Fitting a minibinder to the monooxygenase Rv0793

A protein surface that mixes charged and oily side chains poses a double problem. A binder has to cover the nonpolar patches while leaving each charge either paired or in contact with water. The putative monooxygenase Rv0793, from Actinomycetes, presents such a surface, built from helices and neighbouring strands, and its partner here is a 78-residue minibinder.

Target sequence: MTSPVAVIARFMPRPDARSALRALLDAMITPTRAEDGCRSYDLYESADGGELVLFERYRSRIALDEHRGSPHYLNYRAQVGELLTRPVAVTVLAPLDEASA

Starting binder: MTKEEALKLFNKKIEEYRKQGFEVFNVKVQLLSPDALHLAFFASRPGSEDYVYIVFHWNKGILNIYIMYRGEENDYEG

Every structure and every verdict on binding comes from computation, not measurement.

At the start, the binder lays its strands against a helical stretch of the target. Binder F25, F42 and Y51 gather around target I62, binder L32 and H38 meet target P71, and binder Y66 rests on target L74. Polar links join binder N26 to target E66, binder Y51 to target D65, and binder E73 to target R61. Each round alters the best design so far, the incumbent, and is judged against it. Swaps always refer to binder residues.

Does Y53S strengthen binding to the target? Prediction: no, binding gets weaker, and the starting design remains the incumbent. Binder Y53, on the fourth strand, lies against target D65 and E66. With serine there, the complex cannot be modelled reliably, so there are no new contacts to read. A plausible inference is that serine is too small to replace the broad surface of the ring.

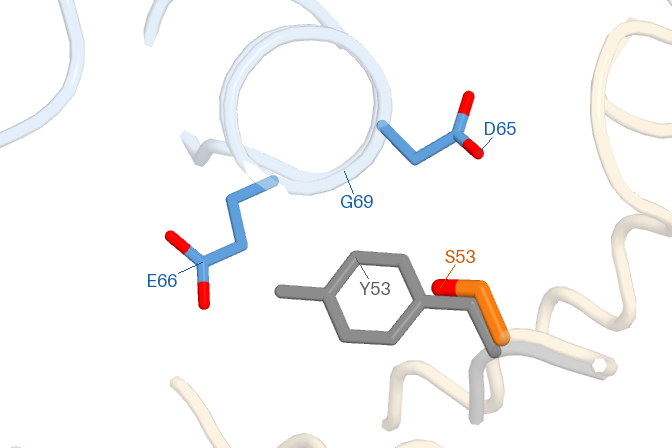
Y53S, with the old side chain in gray, the new one in orange, and target D65, E66 and G69 in blue. These views use one predicted model apiece and draw its polar contacts as dashes; the text counts only contacts that most of the models share.

What effect does F25N have on affinity? Prediction: affinity decreases, so the phenylalanine stays. From the first strand, binder F25 presses against target I62, a pairing of nonpolar side chains. The asparagine variant yields no trustworthy placement on the target, but a small polar amide is probably a poor substitute beside an isoleucine.

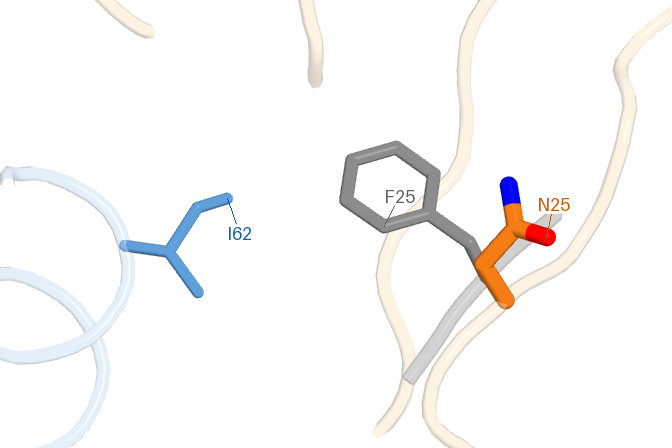
F25N, shown with target I62.

Does N26R raise, lower or preserve binding? Prediction: it raises it, and this variant becomes the incumbent. Binder N26, also on the first strand, forms a hydrogen bond with target E66. Arginine turns that link into a salt bridge and also leans on target I62, while binder H38 picks up a contact with target S70. Arginine seems to suit this mixed patch because its charged tip can pair with the glutamate while its long stem covers the isoleucine.

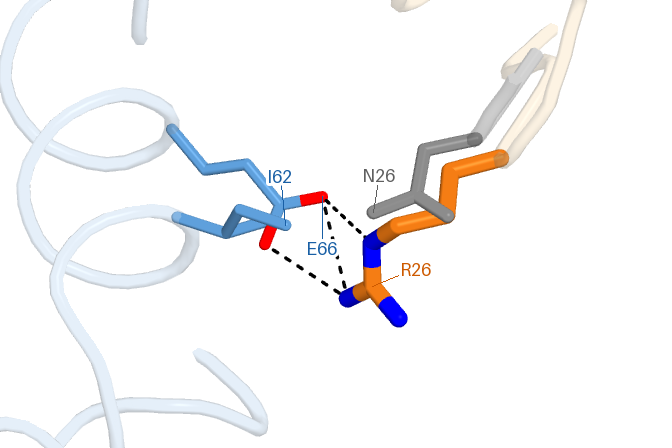
N26R, shown with target I62 and E66.

Would you regret ordering E77Y, as far as binding goes? Prediction: not really; binding is about unchanged, and the incumbent stands. Binder E77, in the loop that forms the tail, has mixed surroundings: a salt bridge with target R68 and contact with V90, but also the like charge of target E56 nearby. Tyrosine gives up all of these and keeps the backbone hydrogen bond to target Y76. Binder H38 also loses target S70. Relief from repulsion may roughly cancel the lost attractions.

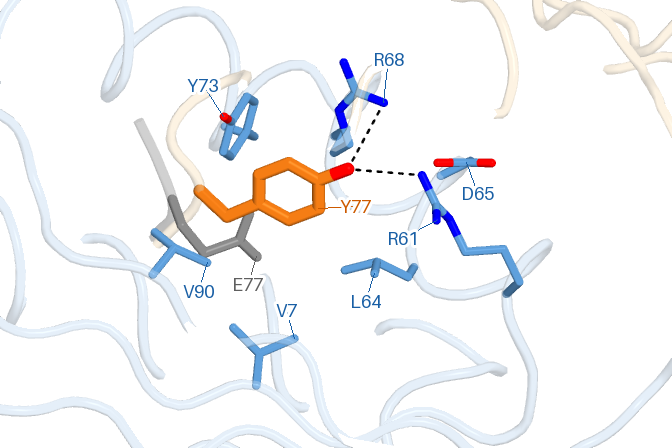
E77Y, shown with target residues including R68, Y73 and V90.

What happens to affinity when E72D is introduced? Prediction: affinity holds steady, and the swap is not kept. Binder E72, in a loop, only grazes target R61, and the shorter aspartate has no lasting partner. The contact between binder H38 and target S70 goes again. Neither lost contact appears to contribute much.

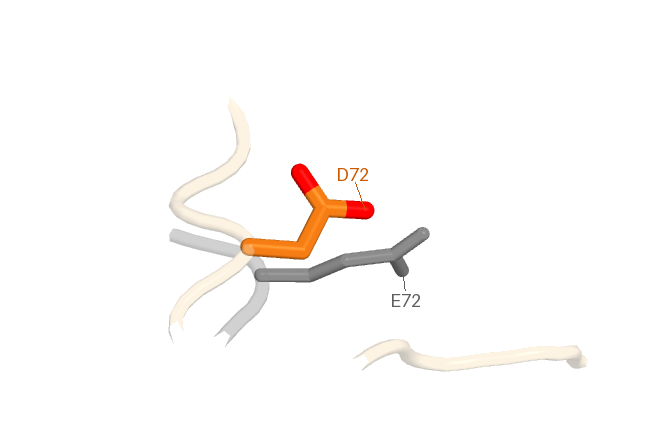
E72D, with no target residue near enough to be drawn.

Should the E77F variant bind worse than the incumbent? Prediction: no, about the same, so E77 stays. Phenylalanine trades the glutamate's charged neighbours and its contact with target V90 for packing against target Y76, R77 and V88, with backbone hydrogen bonds to target Y73 and Y76. The binder's own Y76 also settles against target R68. The contacts alone do not explain why this snug arrangement brings no gain.

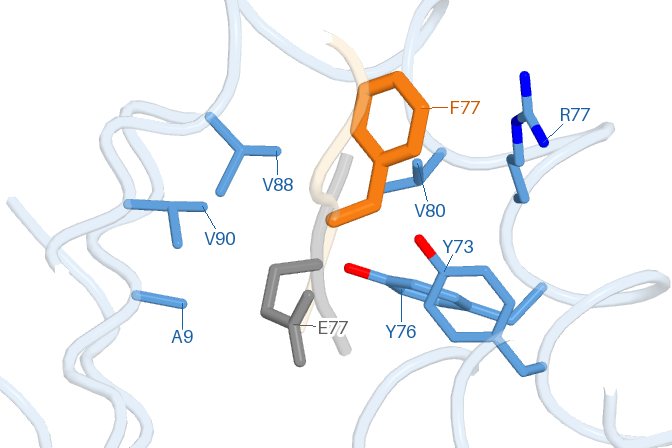
E77F, shown with target residues including Y73, Y76, R77 and V88.

Does H57W strengthen binding? Prediction: yes, it does, and W57 joins R26 in the incumbent. On the fourth strand, binder H57 only brushes target P71, whereas tryptophan sits against both P71 and L74. The larger ring probably helps by covering nonpolar surface that histidine hardly reaches. Other contacts shift too: binder H38 gains a hydrogen bond to the backbone of target G69 and leaves S70, binder M68 leaves target G69, and binder E73 loses its salt bridge with target R61.

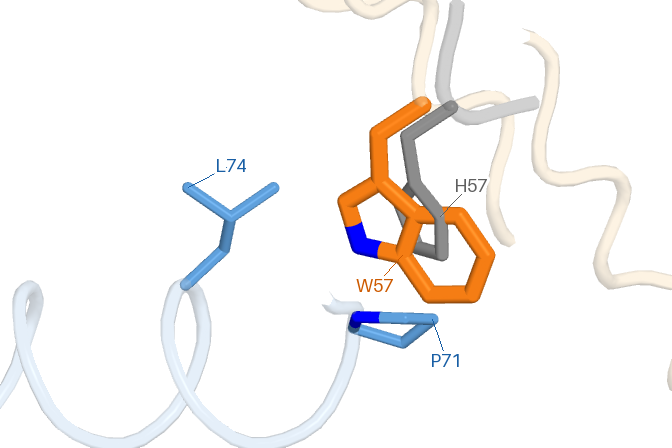
H57W, shown with target P71 and L74.

What is the combined effect of Q30N, N59K, E72D and E77Y on affinity? Prediction: affinity increases, and all four swaps are carried forward. Binder positions 30 and 59, on the second and fourth strands, have no lasting target contact before or after. Position 72 goes from none to a glancing touch on target R68. At position 77, glutamate's contact with target V90 gives way to tyrosine lying against target R77 and V88, with backbone hydrogen bonds to target Y73 and Y76.

Elsewhere, binder M68 regains target G69, binder E73 meets target V92, and binder D75 makes a backbone hydrogen bond to target Y73. A better seated tail is one possible explanation, but no single swap can take the credit. E72D and E77Y each make little difference alone on an earlier incumbent, and the other two are not tested separately.

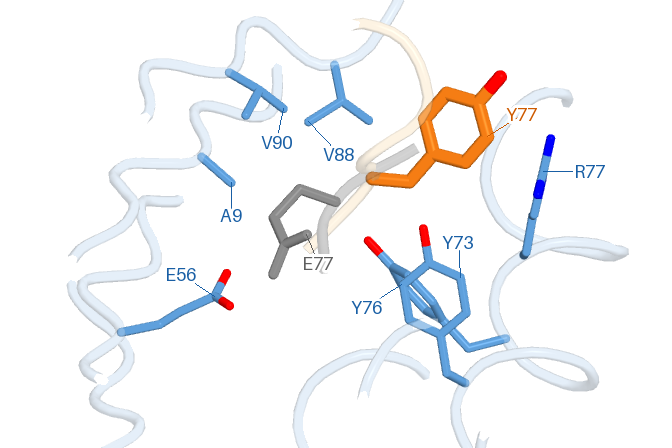
E77Y, shown with target residues including Y73, Y76, R77 and V88.

Does F22Y raise, lower or preserve binding? Prediction: it preserves it, and the incumbent is unchanged. Neither ring at this binder loop position keeps in touch with the target, so the added hydroxyl presumably has nothing to engage across the interface.

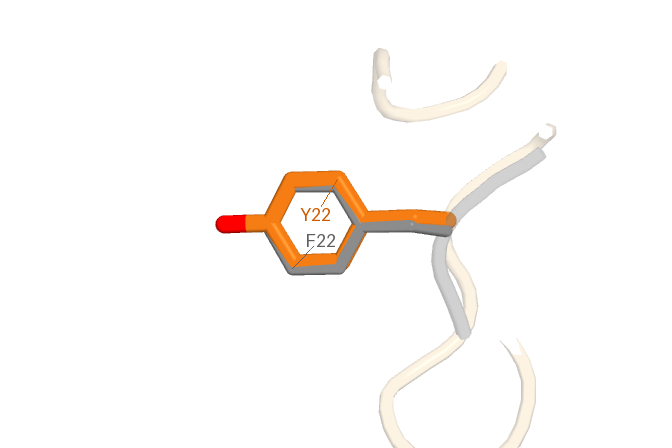
F22Y, with no target residue close enough to appear.

Would D35N be a swap to regret? Prediction: not really; binding stays about level, and D35 is retained. This binder loop residue makes no persistent target contact as either an acid or an amide, which is probably why removing its charge matters so little.

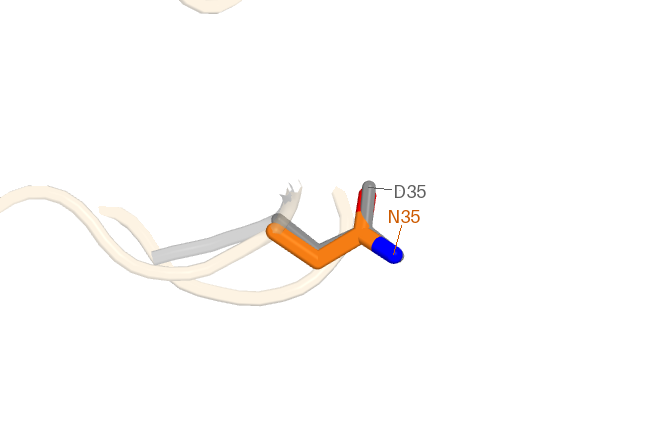
D35N, with no target residue within drawing range.

What happens to affinity with Y77M? Prediction: affinity holds steady, and the incumbent keeps its tyrosine. Methionine in the binder's tail preserves the backbone hydrogen bonds to target Y73 and Y76 and the packing against target R77 and V88, and it reaches V80 as well. Backbone bonds do not require a particular side chain, which may help explain why every lone swap at this position is tolerated.

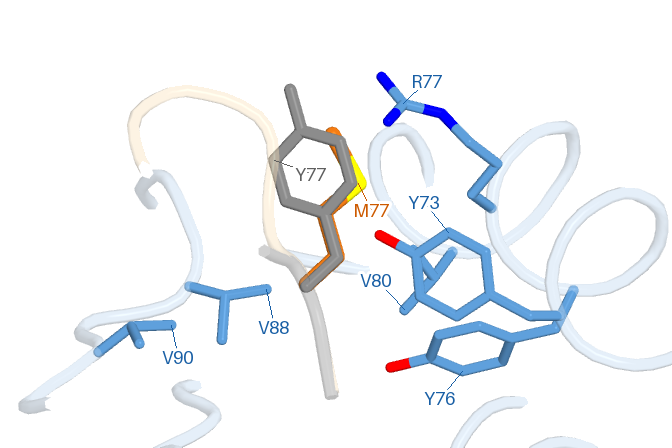
Y77M, shown with target residues including R77, V80 and V88.

Should the K28Y variant bind worse than the incumbent? Prediction: yes, far worse, and it is set aside. Binder K28, on the second strand, forms a salt bridge with target E66. Tyrosine still touches that glutamate and hydrogen bonds to it, but carries no charge. The size of the loss suggests that E66 needs a positive partner here, and that a bulky neutral ring cannot stand in for one.

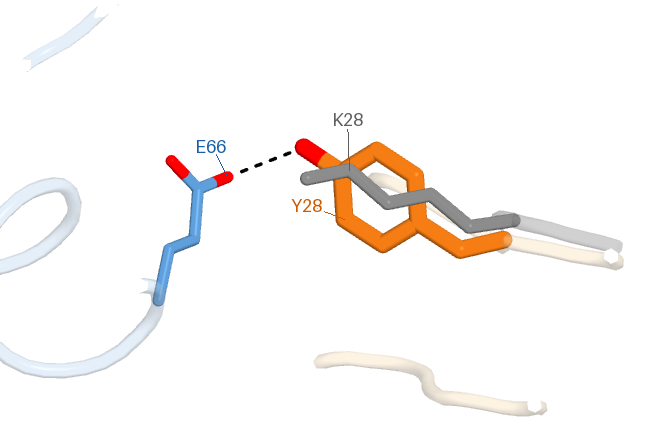
K28Y, shown with target E66.

Does D75E strengthen binding? Prediction: no, binding stays about the same, and D75 remains. Either acid at this position in the binder's tail makes a backbone hydrogen bond to target Y73, so side-chain length seems to matter little. Binder Y51 gains a hydrogen bond to the backbone of target R61, without evident benefit.

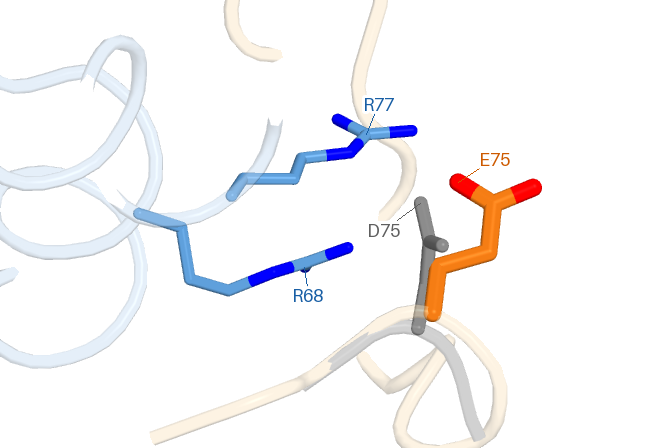
D75E, shown with target R68 and R77.

How does E73D affect affinity? Prediction: affinity increases, making this the new incumbent. Going into this round, binder E73, in the tail, has its salt bridge with target R61 again and lies against both R61 and V92. Aspartate keeps the bridge and the V92 contact, though it no longer nestles against the arginine. Further along, binder Y76 gains a hydrogen bond to target H67, and binder Y77 reaches target L84 and P87. The shorter acid may hold the same charge pair while letting the rest of the tail fit more closely.

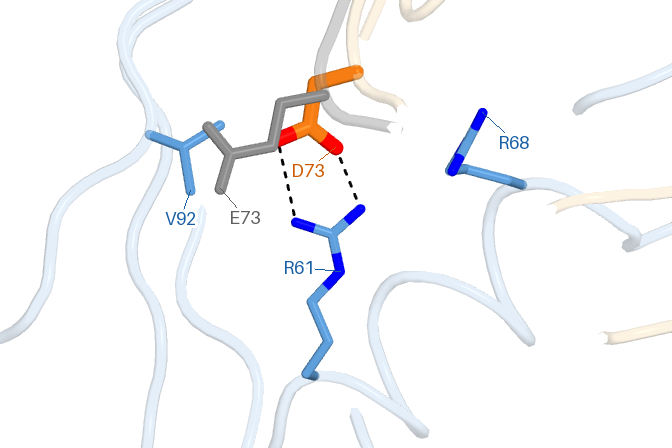
E73D, shown with target R61, R68 and V92.

Does D73I raise, lower or preserve binding? Prediction: it lowers it sharply, so D73 stays. Isoleucine cannot form the salt bridge with target R61 and, although nonpolar, only skims target V92. Binder Y77 loses its hold on target V80, L84 and P87, and a new salt bridge between binder D75 and target R68 does not make up the difference. Taken with the previous round, this suggests that position 73 anchors the tail through a negative charge, best carried on a short side chain.

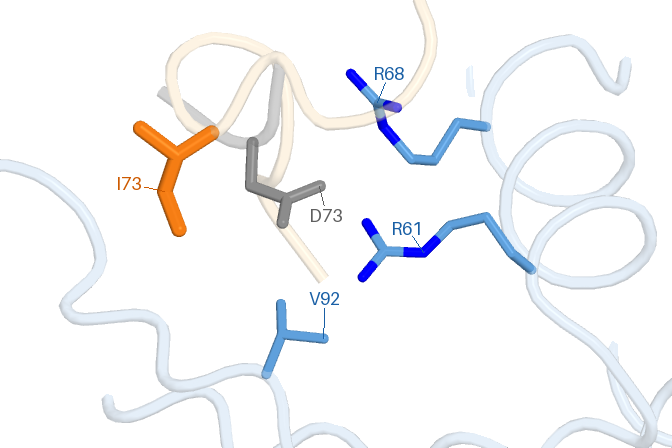
D73I, shown with target R61, R68 and V92.

Would you regret ordering G71E? Prediction: probably; binding gets worse, and the glycine is kept. Binder G71, in the loop leading into the tail, lightly touches target R61. Glutamate finds no stable partner despite the nearby arginine, while binder F42 gains contact with target D65. These contacts do not account for the loss. The loop may need a backbone shape that glycine adopts more easily.

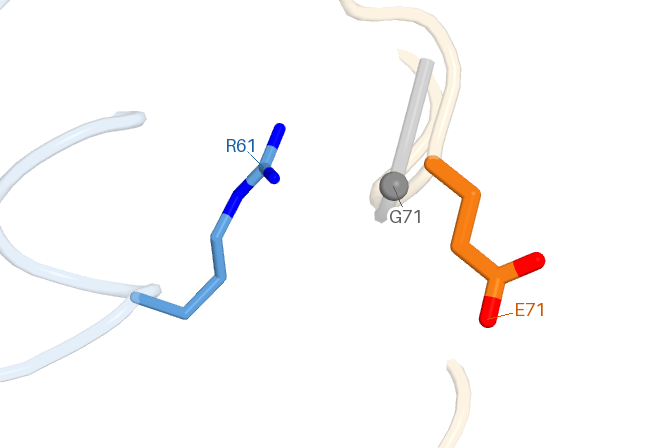
G71E, shown with target R61.

The best design overall is the incumbent that emerges from the E73D round. It carries N26R, Q30N, H57W, N59K, E72D, E73D and E77Y, is predicted to bind far better than the start, and has a confidently modelled interface.

Final binder: MTKEEALKLFNKKIEEYRKQGFEVFRVKVNLLSPDALHLAFFASRPGSEDYVYIVFWWKKGILNIYIMYRGDDNDYYG

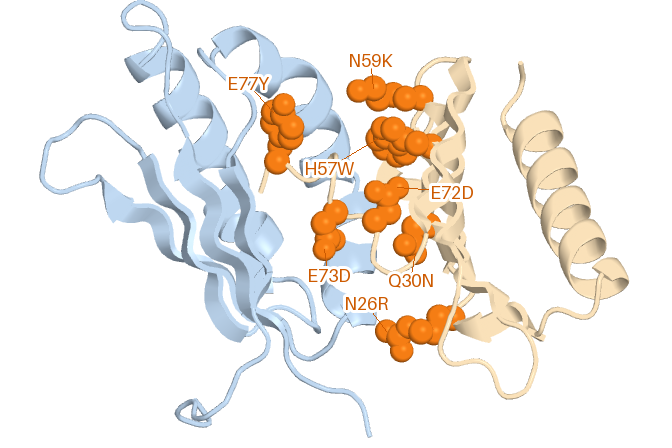
The whole final complex, with the target in pale blue, the binder in pale orange, and the side chains that differ from the start as orange spheres.

What, then, does this target want from a binder? Along the strands, the predictions favor aromatic rings lying on the target's helices: binder F25 against target I62, binder Y53 against target D65 and E66, and binder W57 over target P71 and L74. They also favor long, positive side chains at binder positions 26 and 28, both paired with target E66.

In the tail, they favor glycine at binder position 71 and aspartate at 73, facing target R61. Binder Y76 is never varied, but it is modelled among target V7, L64, Y73 and V90, with hydrogen bonds to target E56 and H67, so it looks worth preserving. Binder position 77 accepts several kinds of side chain, and the conservative lone swaps at 22, 35, 72 and 75 change little. The predictions advise against replacing the binder's rings at 25 and 53 with small polar groups, putting glutamate at 71, and above all trading the salt bridges at 28 and 73 for uncharged bulk.